A tyrosine stood out on the helical face of the tail assembly chaperone, the target of this series, offering a binder both an aromatic ring and a hydrogen-bonding hydroxyl. Around it lay aliphatic and charged side chains, and farther along the site ran an extended loop.

Target sequence: MTTPKRFSFLRRKKVKLDGTEVELEGYRVVDSEYVIPLIEKRNEALEIATAYQEFIGRLESGEGVSEDDAKKIKELKDRIDKLTVEVSRISYPLAQRGLKRALYRDTKEYKEAEAQGTLTEYIDSLPDVELAPYMVTEIVNIMLELGNPDIIGVSTDELDPRGTENTEKKSGTRRRSGSPSKGGSTSSA

The starting design was a helical minibinder of 63 residues: DYSEVIAYARRNAGRRFPAFGPYVLVVIVRFLFDHHDSTDPRTRRDRRVLLRFLRAYLRALRR

Structure prediction before any mutation:
């Protein structure tokens, strides 16, 4: 009856997890405590990947592995191992929130907590759902895709869904080459 | 197991940001490190696919 003064951009996506269909939502503002560190860890992973590409290029050219290269490889592997643990530690509680919200959305307790403004406390109080590691990854990926980039402070120019700014873009012309859909390969896994 | 990650990478080549979650990126980089010197033909093919995907992903993120 009372119209809210604000509305939210809650995007949803139906997915199958272990044969069960659930409808996941994007992350919420309160989830920034996990989303921001995940973005930071992703940036570190990109830095490591860049260093790895340079190393692999030398190996493929047949230049061999020096003692300095072996030391650098060990350092990069140690960093990626640590990063893997850190990403898993942050991803797990985020995935739990996303899944619990989806599973409990239609219950009376959920609706009461939402109306009282205590939804996050309620969700966090629920027992964890058993998840295989790949399910944790899938849930987090979907939550990040559905989330609002403006909440995390990333410029919308950096999130242009049409690809890079200068590579395939024609000057102001709409580009319809007969296939408007992106195809099934870009849908979630 | 890396076969799921390789299939994911093939399906999502060319996506910009941030649809590729941090965990999957870390797993790809670990695969490339763990198998950089492998001579197994299937492993070498998978490494090439993942490396091409990683390079494309990095280019997309720099803009």
């Amino acid at each position: 009856m009372t119209t809210p003064k604000r509305f939210s951009f809650l995007r949803r996506k139906k997915v199958k997890l272990d044969g069960t269909e659930v409808e996941l939502e994007g992350y919420r503002v309160v989830d920034s405590e996990y989303v921001i560190p995940l973005i930071e860890k992703r940036n570190e992973a990109l830095e490591i990947a860049t260093a790895y590409q340079e190393f692999i290029g030398r190996l493929e050219s047949g230049e061999g592995v020096s003692e300095d290269d072996a030391k650098k490889i060990k350092e990069l592997k140690d960093r990626i191992d640590k990063l893997t643990v850190e990403v898993s530690r942050i991803s797990y509680p985020l995935a739990q929130r996303g899944l619990k919200r989806a599973l409990y959305r239609d219950t009376k307790e959920y609706k009461e907590a939402e109306a009282q403004g205590t939804l996050t406390e309620y969700i966090d109080s629920l027992p964890d759902v058993e998840l295989a590691p790949y399910m944790v990854t899938e849930i987090v990926n979907i939550m990040l895709e559905l989330g609002n980039p403006d909440i995390i402070g990333v410029s919308t120019d950096e999130l242009d869904p049409r690809g890079t700014e200068n590579t395939e873009k024609k000057s102001g012309t709409r580009r319809r080459s007969g296939s408007p859909s992106k195809g099934g390969s870009t849908s979630s896994a | 197991d890396y076969s799921e990650v390789i299939a994911y990478a093939r399906r999502n080549a060319g996506r910009r940001f941030p649809a590729f979650g941090p965990y999957v990126l870390v797993v790809i980089v670990r695969f490339l490190f763990d198998h950089h010197d492998s001579t197994d033909p299937r492993t070498r093919r998978d490494r090439r696919v993942l490396l091409r995907f990683l390079r494309a992903y990095l280019r997309a993120l720099r803009r």

All structures and outcomes described here came from computation, and none was measured in the laboratory. Each mutant was built on the best design so far, called the incumbent, and compared with it. Substitutions always refer to the binder.

## Mutant 1: R62L

R62, near the end of the binder's third helix, only grazed the target's T50. It was changed to leucine, and what followed was a predicted impairment of binding. The mutant could not be placed on the target with confidence, so its contacts offered no explanation. The starting design remained the incumbent.

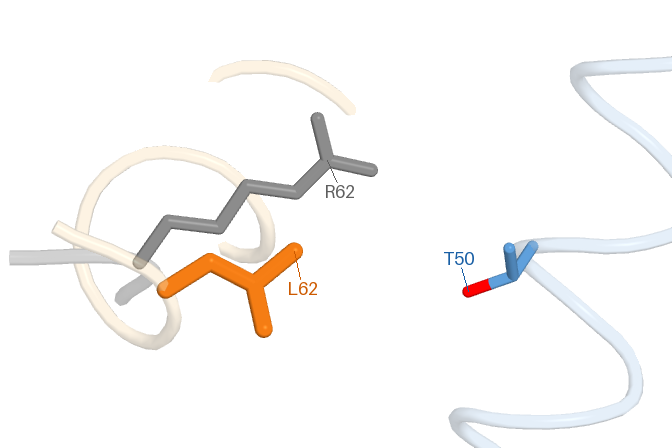
R62L is shown beside the target's T50, with the old side chain in gray, the new one in orange and the target residue in blue. These views use one predicted model apiece and draw its polar contacts as dashes; only those that persist from model to model count as bonds in the text.

## Mutant 2: F17P and V26I

F17, in the loop before the binder's second helix, rested on the target's L159, while V26, within that helix, lay against the target's I80, L83 and T84. With F17P and V26I, predicted binding held steady. No reliable pose emerged, and the effects of the two substitutions could not be separated. Neither was kept.

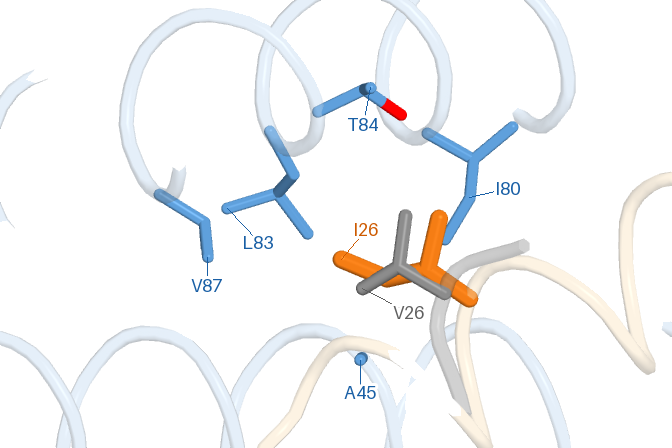
V26I is shown with the target's A45, I80, L83, T84 and V87.

## Mutant 3: P18A

P18A replaced a loop proline that had no lasting contact with the target. The mutant was classed as affinity-neutral in the prediction. The alanine brushed the target's N141 and I152, and the binder's R15 came near the similarly charged K13 of the target. These encounters presumably counted for little on balance, and proline stayed.

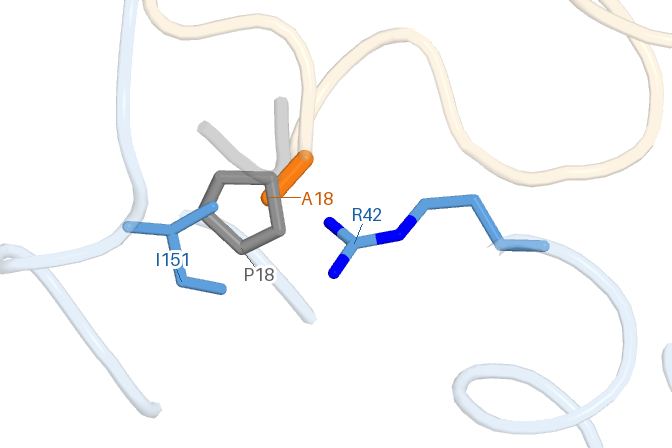
P18A is shown near the target's R42 and I151, with the old binder overlaid on the new pose.

## Mutant 4: F20L

F20, in the same binder loop, made only glancing contact with the target's R42 and N141. Predicted affinity after F20L stood far above that of the incumbent, and the substitution was carried forward.

The binder shifted, and the backbone of L20 formed hydrogen bonds with the target's R42 and the backbone of its I152. The binder's P22 traded the target's V87 for L144, and its L25 settled against R42. Because the new bonds used the main chain, the likely explanation was that removing a bulky ring let the loop seat more closely.

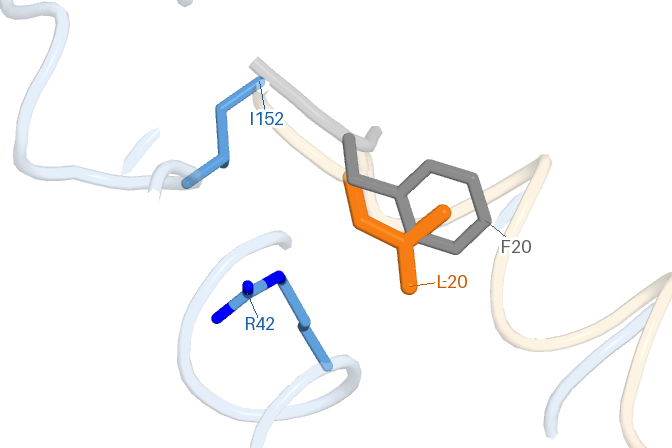
F20L is shown with the target's R42 and I152.

## Mutant 5: Y57Q

Y57, on the binder's third helix, lay against the target's L46 and hydrogen-bonded to its R42 and the backbone of its I152. According to the model, Y57Q probably impaired recognition of the target. Glutamine made no stable contact, the pose moved, and the binder's L20 lost its backbone bond to I152. Tyrosine, which was retained, seemed to bridge a target helix and loop in a way the shorter, more flexible glutamine could not.

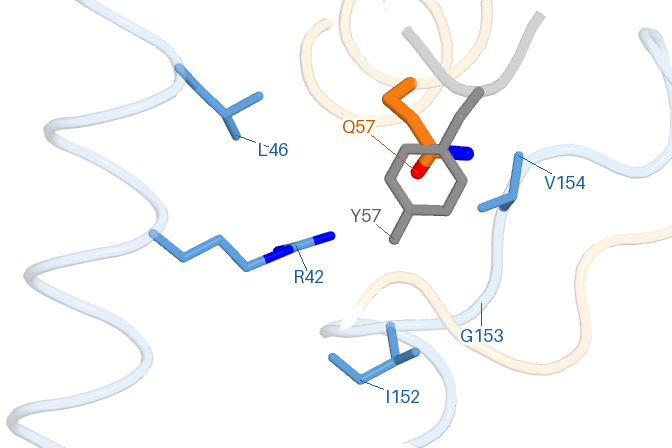
Y57Q is shown among the target's R42, L46, I152, G153 and V154.

## Mutant 6: R59D and R63M

R59, on the binder's third helix, had no persistent partner, and its terminal R63 just reached the target's E158. The computed outcome for R59D with R63M was a loss against the incumbent, and both were dropped.

D59 skimmed the target's Q53, M63 found no steady contact, and in the shifted pose the binder's R47 lost its hydrogen bond to the target's Y52. Removing positive charge near acidic target residues may have hurt, although neither substitution was tested alone.

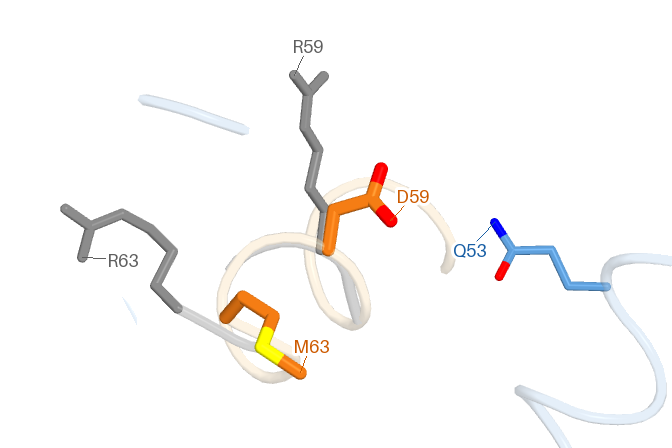
R59D and R63M are shown with the target's Q53, the old binder being superimposed on the new pose.

## Mutant 7: F17R

In the incumbent, the binder's loop residue F17 touched the target's V154 only lightly. The binder was changed by F17R, and a large enhancement of predicted binding followed. Arginine formed a salt bridge with the target's D150, so an underused ring had apparently given way to a specific polar link between the two loops. The binder's R30 lost its packing against the target's T84. This mutant became the incumbent.

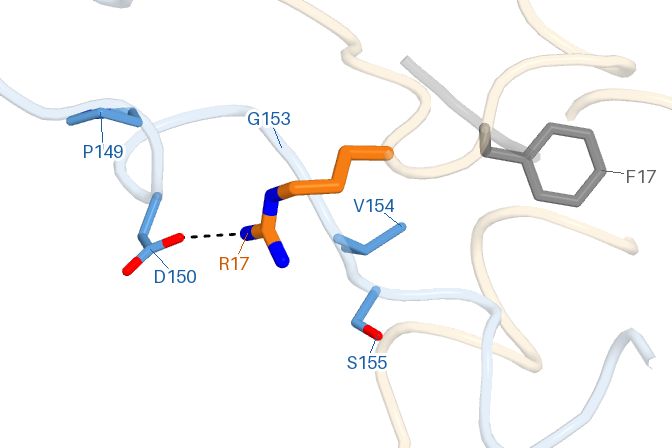
F17R is shown by the target's P149, D150, V154 and S155, with the old binder overlaid on the new pose.

## Mutant 8: Y23G and F33I

Two aromatic residues of the binder's second helix changed together. Y23 had rested on the target's V87 and T137, and F33 on its I48, Y52, I73, L76 and K77. With Y23G and F33I, modelled binding improved, and both were carried forward.

G23 scarcely met the target's V87, T137 and N141, while I33 kept Y52, L76 and K77. The reduced contacts did not themselves explain the gain. Smaller residues may have eased crowding along the helix, but the credit could not be assigned to either one.

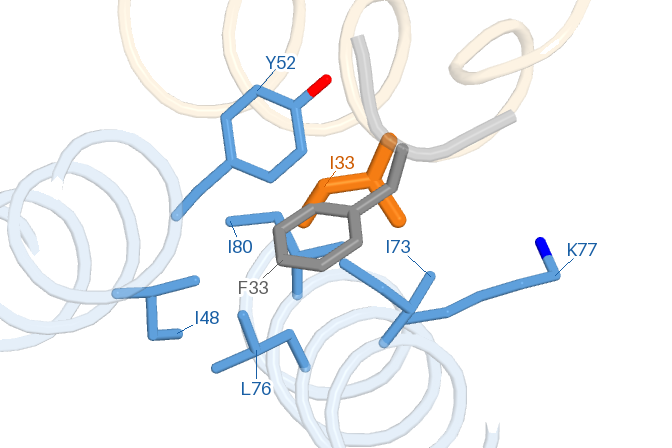
F33I is shown among the target's I48, Y52, I73, L76, K77 and I80.

## Mutant 9: L61V

L61, on the binder's third helix, contacted both L46 and V154 of the target. The prediction classed L61V as affinity-neutral, so leucine stayed. Valine held V154 but no longer reached L46. Elsewhere, the binder's R17 and A19 gained packing on the target's G153 and E145, respectively, while its R63 lost a salt bridge to the target's E158. These changes may have offset one another.

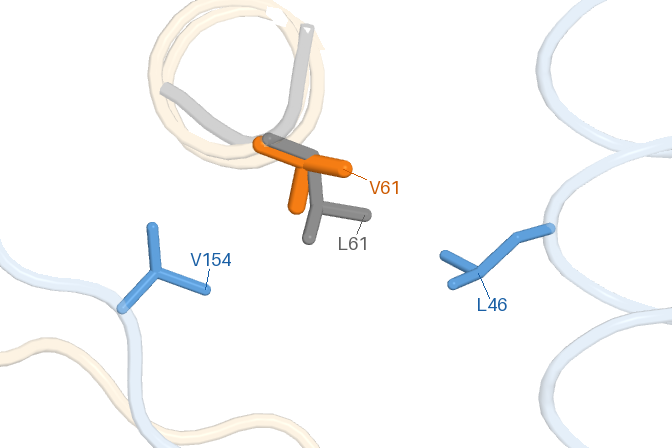
L61V is shown with the target's L46 and V154.

## Mutant 10: G21D

G21, just before the binder's second helix, sat in light contact with the target's R42, N141 and I152. Computed affinity after G21D fell far below that of the incumbent, and glycine was retained.

Aspartate pressed against N141, the pose shifted, and the binder's R16 and P18 lost their backbone hydrogen bonds to the target's T156 and V154. Glycine needs little room and allows unusual backbone angles, so the added side chain probably pushed the loop out of its pairing with the target.

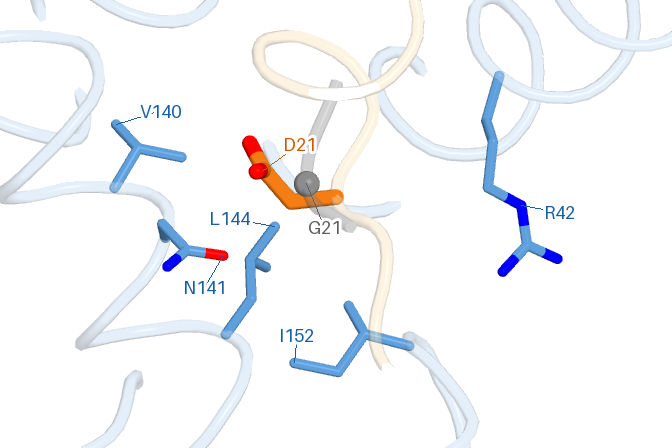
G21D is shown among the target's R42, V140, N141, L144 and I152.

## Mutant 11: V24Y and I33L

On the binder's second helix, V24 only skirted the target's T137 and N141, while I33 lay against its Y52, L76 and K77. In the model, V24Y with I33L probably enhanced recognition of the target, and the pair entered the incumbent.

Y24 packed against T137 and N141 and hydrogen-bonded to the target's E138. L33 kept isoleucine's partners and added the target's I73 and I80. The binder's Y8 and the backbone of its G21 also gained hydrogen bonds to N141. Tyrosine's reach and leucine's shape could each have helped, but their shares were not isolated.

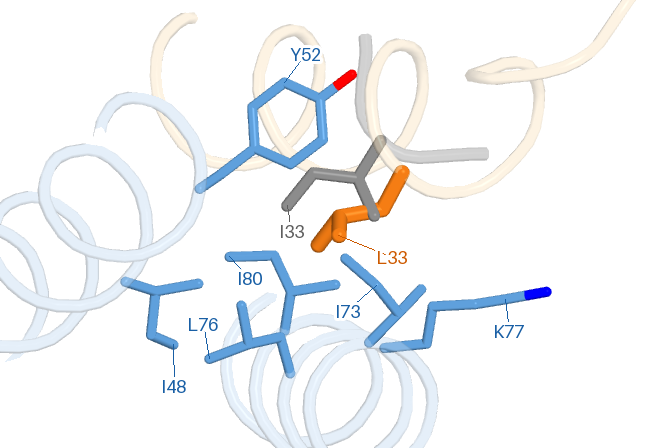
I33L is shown with the target's I48, Y52, I73, L76, K77 and I80.

## Mutant 12: L20A and L61A

The binder's loop residue L20 bonded through its backbone to the target's R42 and I152, and L61, on the third helix, leaned on the target's L46. Relative to the incumbent, the predicted result of L20A with L61A was a loss, so both leucines stayed.

A20 kept the bond to I152 but lost the one to R42, and A61 merely grazed the target's V154. The binder's R16 and P18 also lost backbone bonds to the target loop. Alanine may have been too small to support the arrangement at one or both positions.

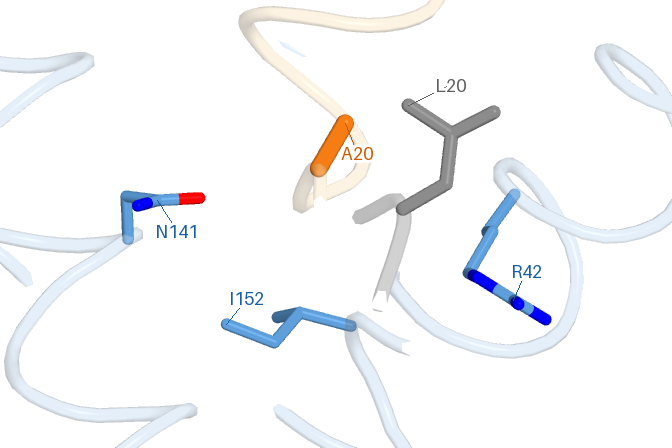
L20A is shown beside the target's R42, N141 and I152.

## Mutant 13: D1Y and L58I

D1, at the binder's amino terminus, had no regular target contact, whereas L58, on its third helix, sat against the target's A49. The binder received D1Y and L58I, and the predicted consequence was impairment. Y1 remained unengaged and I58 still met A49, so the contacts left the result unexplained. Neither substitution was kept.

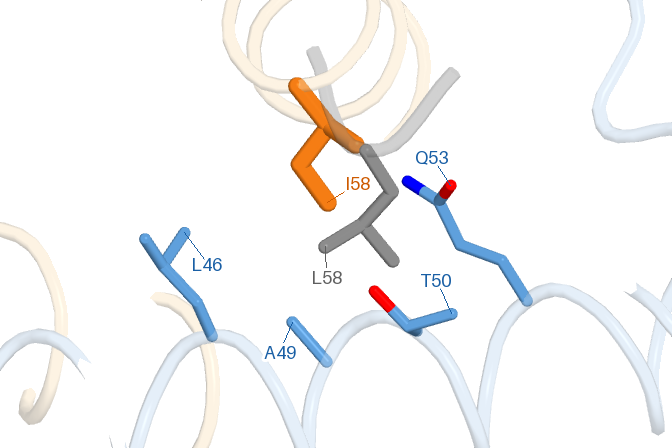
L58I is shown with the target's L46, A49, T50 and Q53.

## Mutant 14: A60V

A60, on the binder's third helix, nestled against the target's V154. With A60V, computed binding weakened, and alanine stayed. Valine still touched V154, but the binder's Y57 moved its packing from V154 to the target's I152, and its R16 and P18 lost backbone bonds to the target's T156 and V154. The extra bulk probably nudged the target loop away from its partners.

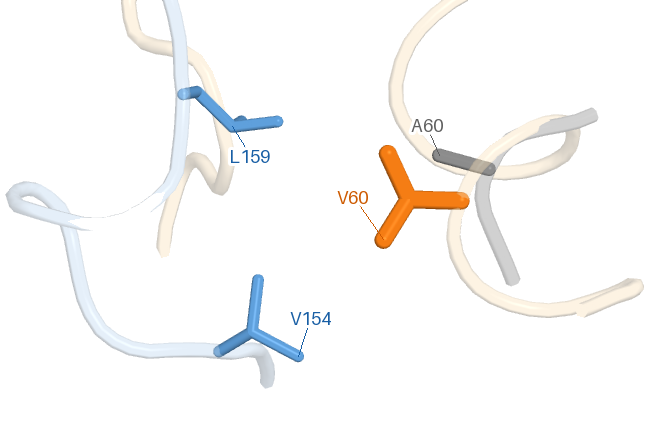
A60V is shown next to the target's V154 and L159.

## Mutant 15: R17Y

The binder's loop residue R17 formed a salt bridge with the target's D150 and lay along its S155. Predicted affinity after R17Y stood level with that of the incumbent, which kept its arginine.

Tyrosine hydrogen-bonded to D150 and to the target backbone at P149 and D150, and it packed against the target's P149, G153, V154 and S155. Positive charge therefore seemed dispensable here when polar bonds and packing replaced it. Phenylalanine had lacked the hydroxyl needed for such bonds.

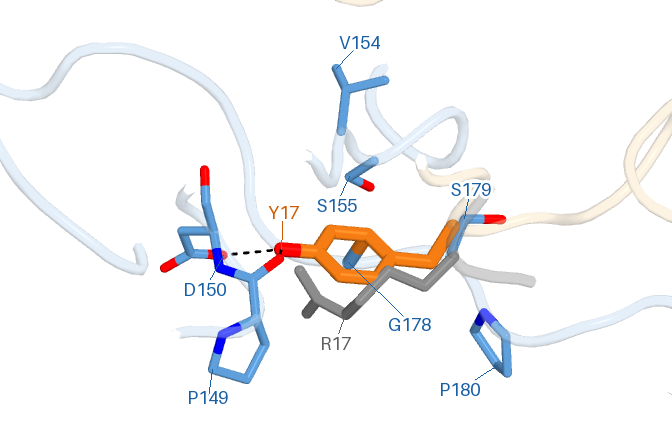
R17Y is shown near the target's P149, D150, V154 and S155, with the old binder superimposed on the new pose.

## Mutant 16: E4F and L33I

E4, on the binder's first helix, rested on the target's Y134, and L33, on the second, contacted the target's Y52, I73, L76, K77 and I80. Against the incumbent, the modelled outcome for E4F with L33I was a wash, and neither was adopted. F4 added the target's T137, while I33 gave up I73 and I80. A gain may have cancelled a loss, or both changes may have mattered little.

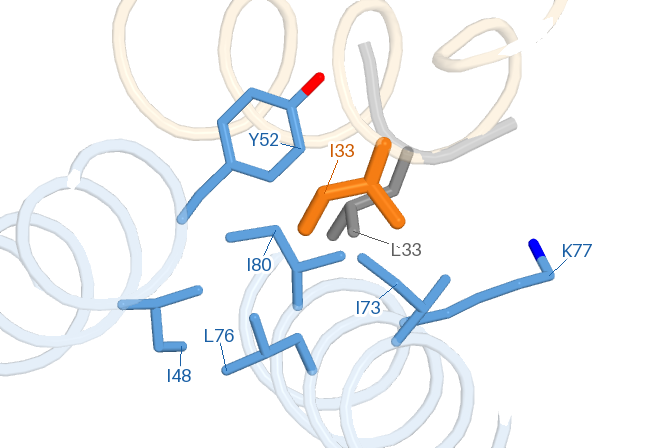
L33I is shown among the target's I48, Y52, I73, L76, K77 and I80.

## The final incumbent

Mutant 11 was the best design overall, with predicted binding far better than that of the start. It carried F17R, F20L, Y23G, V24Y and F33L, the last reached by way of isoleucine.

Final sequence: DYSEVIAYARRNAGRRRPALGPGYLVVIVRFLLDHHDSTDPRTRRDRRVLLRFLRAYLRALRR

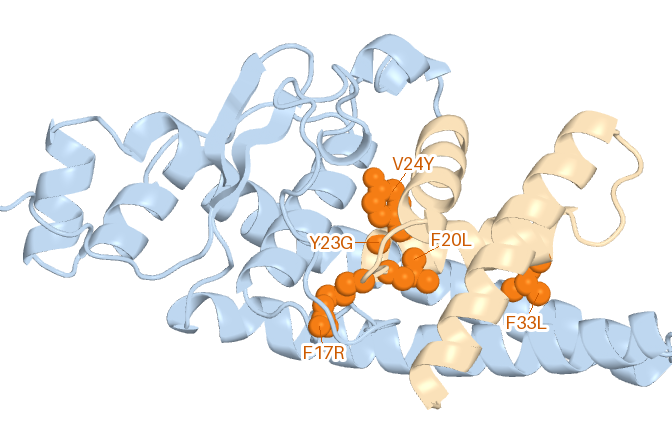
The final complex is shown with the target in pale blue, the binder in pale orange and the side chains that differ from the start as orange spheres.

## What the target wanted from a binder

The predictions favored a binder loop whose backbone, at positions 16, 18 and 20, paired with the target's T156, V154 and I152. This loop did best with leucine at 20, glycine at 21, and a side chain at 17 able to bond to the target's D150, either arginine or tyrosine.

Along the binder's second helix, the favored design placed nonpolar P22, L25, V26, V29, L32 and L33 against the target's helices, with the last two on the target's Y52. Glycine at 23 and tyrosine at 24 belonged to this arrangement, though each was tested only alongside a change at 33. On the third helix, the predictions favored tyrosine at 57, bridging the target's R42 and I152, and a small alanine at 60, while either leucine or valine served at 61.

The changes to avoid, by these predictions, were aspartate at 21 above all, along with glutamine at 57, valine at 60, and paired alanines at 20 and 61. Each cost backbone hydrogen bonds to the target loop. Replacing the binder's carboxy-terminal arginines, or combining D1Y with L58I, was also disfavored, for less clear reasons.